Student: The target is a bacterial monooxygenase.

Target sequence: MTAGPSSFDAVGPVLETGEVGRAIAEAIQKRHAGAQVLDRGAYLRVFVPGRCVVRTADVEELLGRPLDLPGDLERVMPSFKGTLTIDPRGDEIVWAFRERR

Starting binder sequence: QEVIFNEALFPPDADDEDFYIPFRLKKDGTITARSPKGKKYELAKGSSKNKRIVKRLAKKYPDVQFEAGKNYVYVAMPRKVFLELIKLLKQ

Predicted structure:
């Protein structure tokens, strides 16, 4: 199922299927028009071209409870593509390509 | 030392070098990781040697990533570097 070759040049998390993983995927989809989510049963594969940004507050709104970083993300993210950055205040999570840097 | 490694720790879609495998490195040197099917694995029992190995790899490979947790460091390594970690832990 690599039927989207342009999506493989994208970044984003692999998320365990469940309440938190689904909320993160939904928050990504609402923010990024180019986002794609592939449901693999046990996990979701999320693709965003170039740069994937998630605001912690958007995920918390969907969950109805606080998100504790990095722990809650680590618990549901077995892998990811790109460079992961969590800003010092924990307000944003970013996956981006490492520049050629 | 005994290392529990299973290739099921890798997502099937994560063959390319841009994928990262994250793990926890605890203060006692214990290393744990999570499979894409949600299973948590203790890859290596705690030892100060484990911390030295992770630090050595991070120095050798500048794209190794770190985030601080409460009682652990969250570390992410590209697939190739993670496999090198496993080999070094087994020595």
């Amino acid at each position: 199922m690599t039927a989207g070759p342009s999506s493989f040049d994208a970044v984003g998390p692999v998320l365990e299927t469940g309440e938190v993983g689904r909320a993160i995927a939904e928050a990504i989809q609402k923010r990024h028009a180019g986002a794609q989510v592939l449901d693999r049963g046990a996990y979701l594969r999320v693709f965003v071209p170039g740069r994937c940004v998630v605001r912690t507050a958007d995920v918390e709104e969907l969950l109805g409870r606080p998100l504790d970083l990095p722990g809650d993300l680590e618990r549901v993210m077995p892998s990811f593509k790109g460079t992961l950055t969590i800003d010092p205040r924990g307000d944003e999570i970013v996956w981006a390509f490492r520049e050629r840097r | 030392q005994e290392v529990i490694f299973n290739e099921a720790l890798f997502p099937p879609d994560a063959d390319d070098e841009d994928f990262y495998i994250p793990f926890r490195l605890k203060k006692d040197g214990t290393i744990t990781a999570r499979s894409p099917k949600g299973k948590k694995y203790e890859l290596a029992k705690g030892s100060s040697k484990n911390k030295r190995i992770v630090k050595r790899l991070a120095k050798k490979y500048p794209d190794v990533q770190f985030e601080a947790g409460k009682n652990y460091v969250y570390v992410a390594m590209p697939r190739k570097v993670f496999l090198e970690l496993i080999k070094l832990l087994k020595q």

Tutor: Every structure and outcome here is predicted, and none comes from measurement.

Student: How do the predictions rate E67F: better binder, worse binder, or equivalent?

Tutor: Better binder, as modelled. On the binder's fourth strand, E67 only grazes target L84, T85 and I86, whereas F67 rests against target P70, L84 and I86. That nonpolar patch probably suits an aromatic ring better than a carboxylate. Nearby, binder Y74 gains contact with target P70, though binder Y72 loses its hydrogen bond to target E74. This mutant becomes the baseline, the design on which further replacements are made.

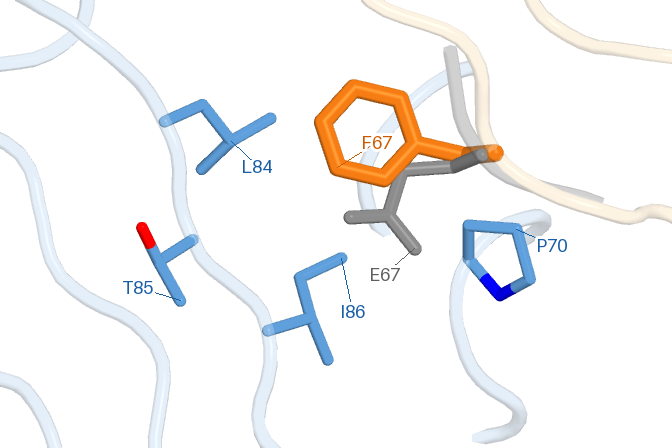
E67F beside target P70, L84, T85 and I86, with the old side chain in gray, the new one in orange and target residues in blue. Dashes in these pictures mark polar contacts in a single prediction; the discussion ignores those that don't recur across predictions.

Student: Is P22R predicted to disrupt the binder's association with the target?

Tutor: Yes, it is predicted to disrupt it severely. P22, on the binder's first strand, lies against target P78 and F80. Arginine makes hydrogen bonds to the target backbone at E74, M77 and P78 but leaves F80, and binder R34 loses its contacts with target E74 and R75. The new bonds probably cannot repay the cost of placing a charge in largely nonpolar surroundings. The baseline keeps P22.

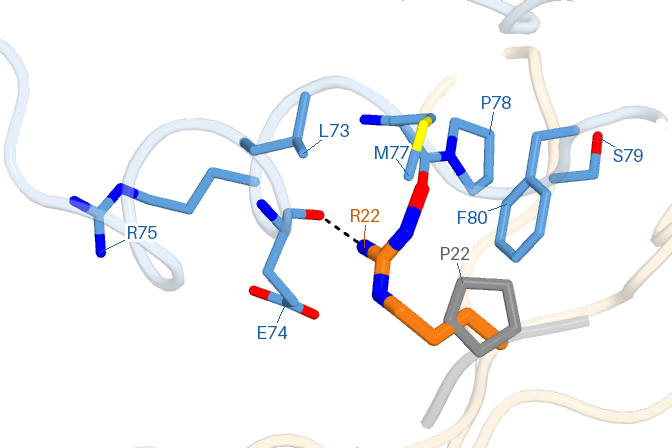
P22R among target residues including E74, M77, P78 and F80.

Student: Is the binder expected to bind better with P36D/D63N?

Tutor: No, it is expected to bind worse. Both positions are in binder loops. P36 leans on target Y43, while aspartate there finds no lasting partner. Binder D63 forms a salt bridge with target R98, which neutral asparagine hardly reaches. Either loss could matter, and this mutant cannot separate them. Neither replacement is kept.

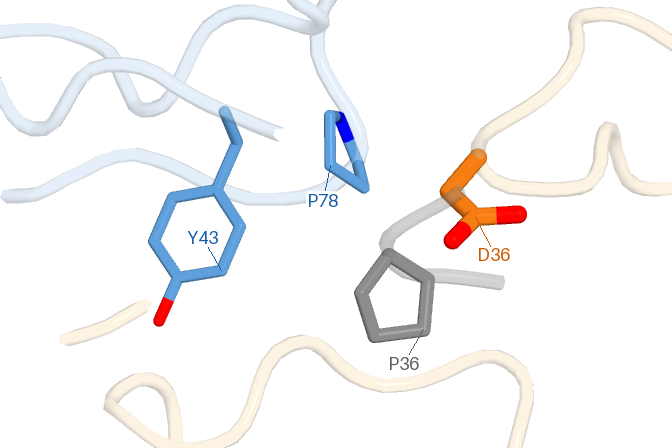
P36D near target Y43 and P78.

Student: How does the D13E mutant fare against the baseline?

Tutor: It fares about equally in the predictions. This binder loop residue keeps its salt bridge to target R40 and its contact with R45. The longer glutamate also reaches target Y43 and forms a hydrogen bond, with no clear benefit. Either acid seems to suit these arginines, and the baseline is unchanged.

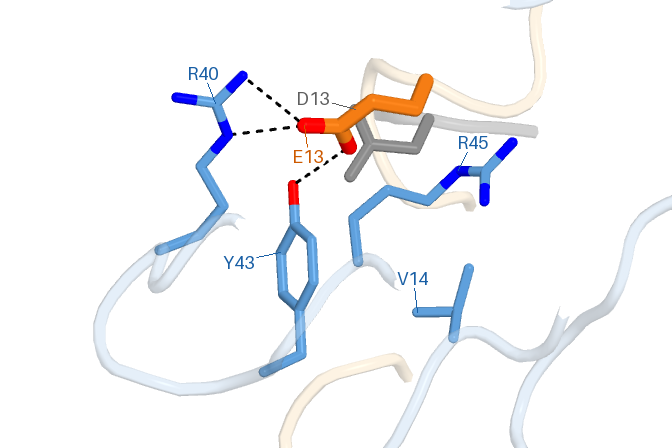
D13E with target V14, R40, Y43 and R45.

Student: Evaluate F23L: is the predicted binder better, worse, or equivalent?

Tutor: Worse, by prediction. Neither side chain at this first-strand position has a steady contact with the target, so direct contacts do not explain it. Elsewhere, binder D18 parts from target F97, and binder R34 trades its salt bridge with target E74 for a hydrogen bond to the backbone of target R75. F23 may support the binder's own fold, and it stays.

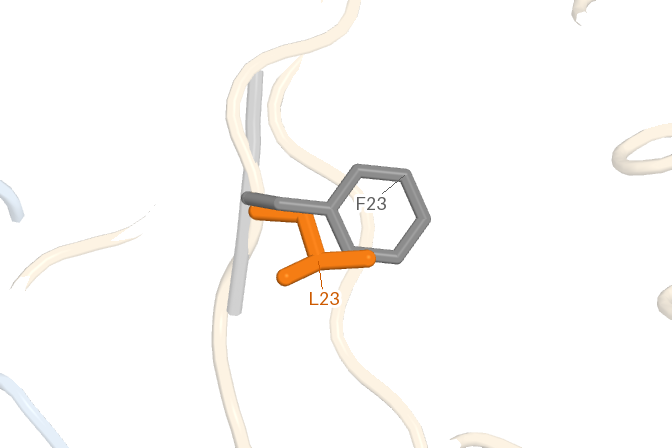
F23L, with no target residue close enough to be drawn.

Student: Does F67A disrupt the modelled association?

Tutor: Yes, the modelled association is far weaker. Alanine cannot reach target P70, L84 and I86 as the ring does. Binder Y74 also loses target P70, and binder D18 loses a backbone hydrogen bond with target G82. Together with the glutamate comparison, this suggests that the patch needs nonpolar bulk, and that simply removing a charge is not enough. F67 remains.

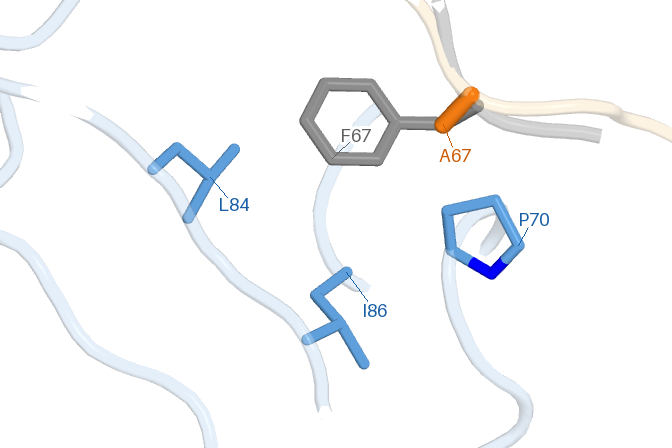
F67A facing target P70, L84 and I86.

Student: Does predicted binding improve with D13E/P22F?

Tutor: Yes, it is predicted to be better. Where binder P22 touches target P78 and F80, F22 nestles among L73, E74, M77, F80 and L84, and its backbone forms a hydrogen bond with that of P78. Binder E13 makes salt bridges with target R40 and R45. Since D13E alone changes little, P22F probably supplies most of the gain, although the two could cooperate. Unlike arginine, the ring appears to fill this hydrophobic site without burying a charge. Both replacements enter the baseline.

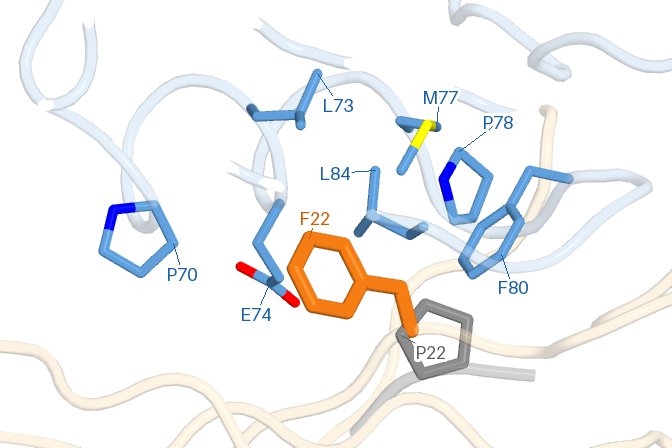
P22F among target residues including L73, E74, M77, F80 and L84.

Student: Briefly, how does F19V/D63H compare with that baseline?

Tutor: It is predicted to fare worse. Binder F19 extends from a loop across target V14, R45, S79, F80 and K81, while valine only skims S79 and F80. Binder H63 still meets target R98, but a hydrogen bond replaces the salt bridge. Lost packing, lost charge pairing or both may be responsible, and neither replacement is carried forward.

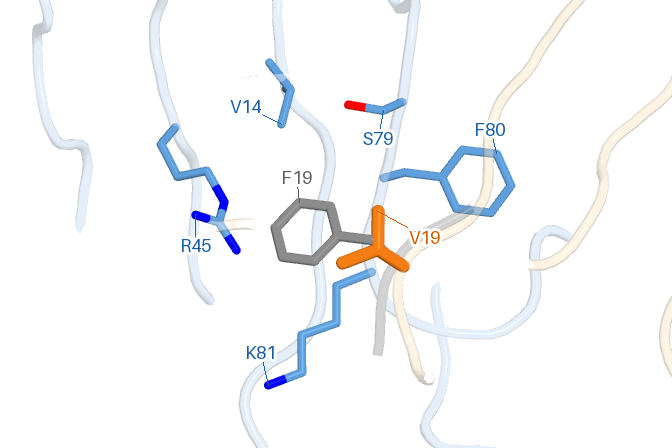
F19V with target V14, R45, S79, F80 and K81.

Student: Would P11L make a better, worse, or equivalent binder?

Tutor: An equivalent one, as computed. In its loop, binder P11 touches target V14 and Y43, and leucine retains only Y43. Binder F19 also slips away from target R45. These small losses seem tolerable, but leucine offers no evident advantage, so P11 stays.

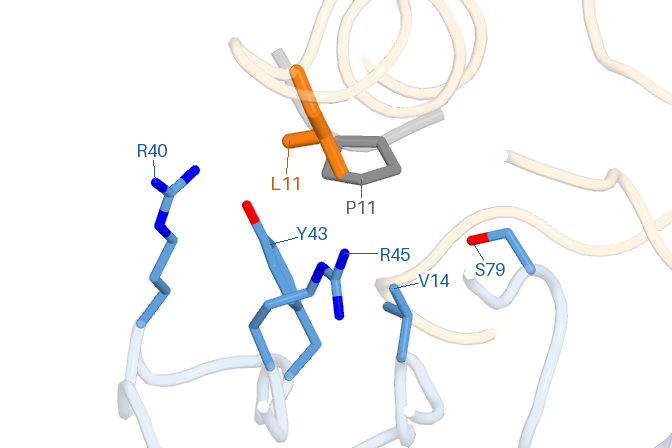
P11L near target V14, R40, Y43, R45 and S79.

Student: Should we expect P11D/Y74L to disrupt association?

Tutor: No, predicted association is essentially unaffected. Binder D11 only brushes target V14 and Y43. On the binder's fifth strand, L74 preserves the tyrosine's contacts with target P70 and E74 but loses G71. Both positions appear fairly tolerant, although opposing effects could cancel in a pair. The baseline stands.

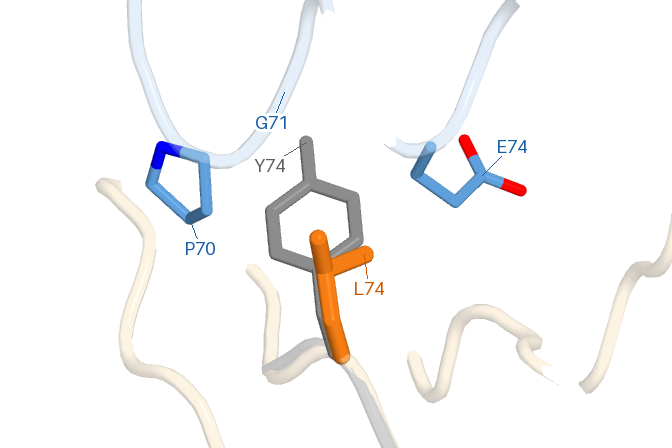
Y74L beside target P70, G71 and E74.

Student: Is the target bound better with R24H, according to the predictions?

Tutor: No, predicted binding is worse. R24, on the binder's first strand, forms a salt bridge with target E74 despite lying near the like charge of target R75. Histidine avoids that repulsion and still touches E74, but offers a hydrogen bond in place of the bridge. The charge pair is probably worth more than the repulsion costs, and R24 is retained.

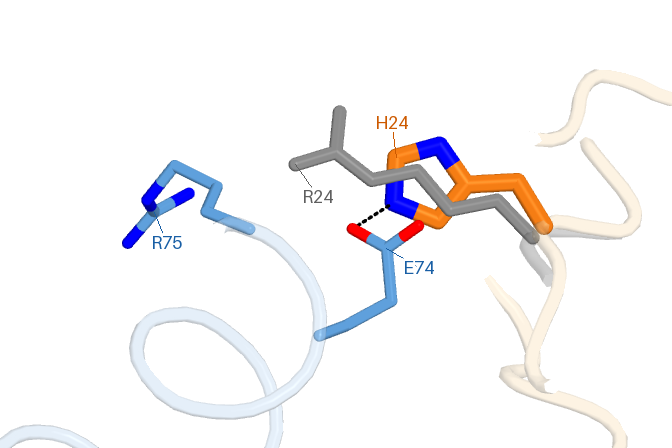
R24H next to target E74 and R75.

Student: Could you sum up how K37V fares against the baseline?

Tutor: About equally, as modelled. Lysine and valine at this binder loop position both rest against target A42. A contact with so small and nonpolar a residue presumably has no use for the lysine's charge. The replacement is not adopted.

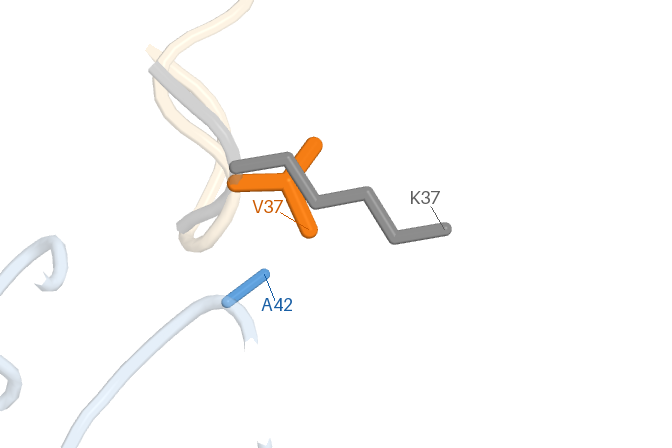
K37V beside target A42.

Student: What is the predicted verdict on F19L: better, worse, or equivalent?

Tutor: A better binder, by prediction. Of the target residues that binder F19 touches, V14, R45, S79, F80 and K81, leucine keeps only K81, so its own contacts do not explain the gain. However, binder P12 and E13 now meet target Y43, with E13 making a hydrogen bond. Leucine may let the loop settle differently while still reaching K81, which the shorter valine in F19V/D63H does not reach. This mutant is the new baseline.

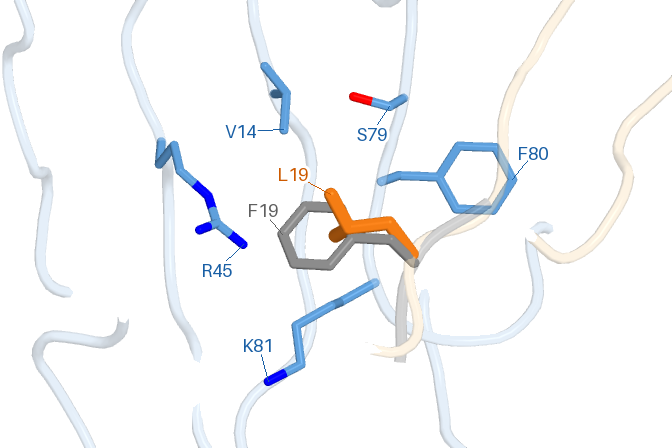
F19L with target V14, R45, S79, F80 and K81.

Student: Does D63Y disrupt association in the predictions?

Tutor: No, computed association is much the same. The binder loop gives up its salt bridge to target R98, but tyrosine lies against that arginine, and binder Y20 gains a hydrogen bond to it. The new contacts plausibly offset the lost one. The baseline keeps D63.

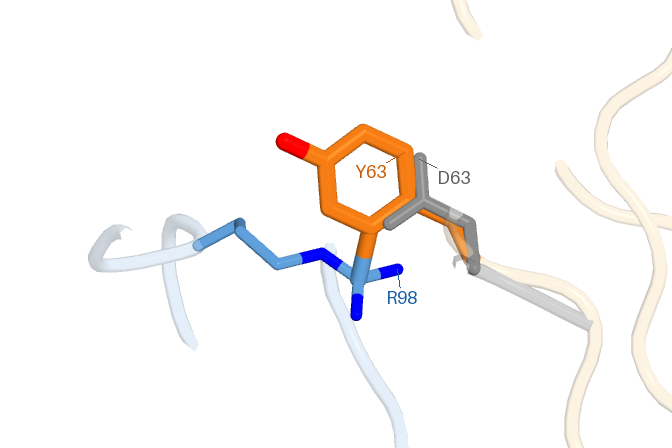
D63Y next to target R98.

Student: Is modelled binding any better with P62G?

Tutor: No, it is predicted to be about the same. Binder P62, in a loop, has only a glancing contact with target R98, and glycine has no consistent one. There seems to be little at stake here, even with a more flexible backbone. P62 stays.

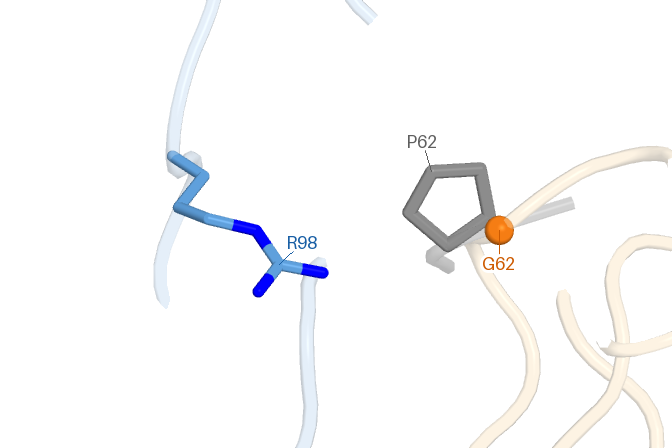
P62G near target R98.

Student: In short, how does L19D fare relative to the baseline?

Tutor: It fares worse in the predictions. Aspartate exchanges the leucine's contact with target K81 for a salt bridge to target R45. Meanwhile, binder E17 loses its own bridge to R45, and binder P12 and E13 no longer lie against target Y43. The added acid may merely compete with its neighbour and unsettle the loop. L19 is kept.

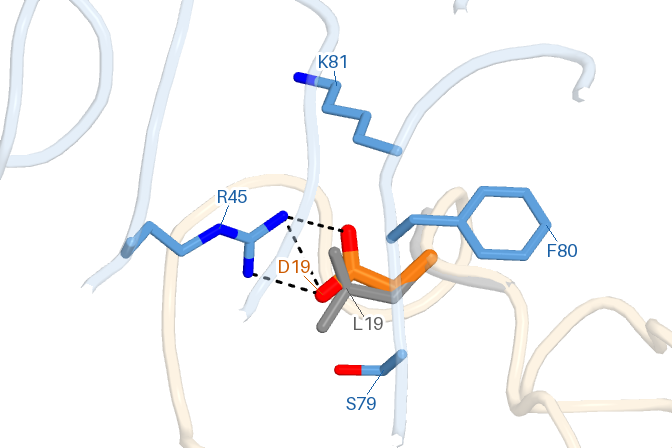
L19D with target R45, S79, F80 and K81.

Student: Which design is best overall?

Tutor: The one carrying D13E/F19L/P22F/E67F. It is predicted to bind far better than the starting design, and its interface is modelled with confidence.

Final binder sequence: QEVIFNEALFPPEADDEDLYIFFRLKKDGTITARSPKGKKYELAKGSSKNKRIVKRLAKKYPDVQFFAGKNYVYVAMPRKVFLELIKLLKQ

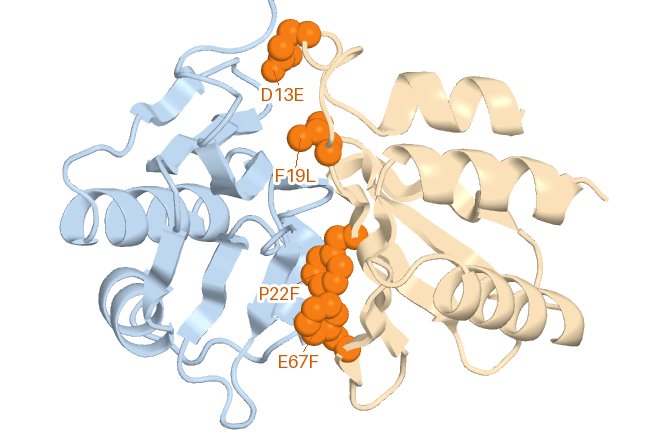
The whole final complex, with the target in pale blue, the binder in pale orange and the side chains of D13E/F19L/P22F/E67F as orange spheres.

Student: What does this target want from a binder?

Tutor: The predictions chiefly favor large nonpolar side chains on the binder's strands: F22 against target L73, M77, F80 and L84, and F67 against target P70, L84 and I86. Alongside these, the backbones of binder Y20 and F22 pair with target F80 and P78. Around that core, they favor binder R24 opposite target E74 and leucine at binder position 19 against target K81, with either acid at binder position 13 facing target R40 and R45. Binder positions 11, 37, 62 and 74 appear to tolerate the replacements tried, and position 63 accepts aspartate or tyrosine.

On the binder, the predictions argue against arginine at 22, alanine or glutamate at 67, aspartate at 19 and histidine at 24, as well as the pairs P36D/D63N and F19V/D63H. They also favor keeping F23 over leucine, even though it has no steady contact with the target.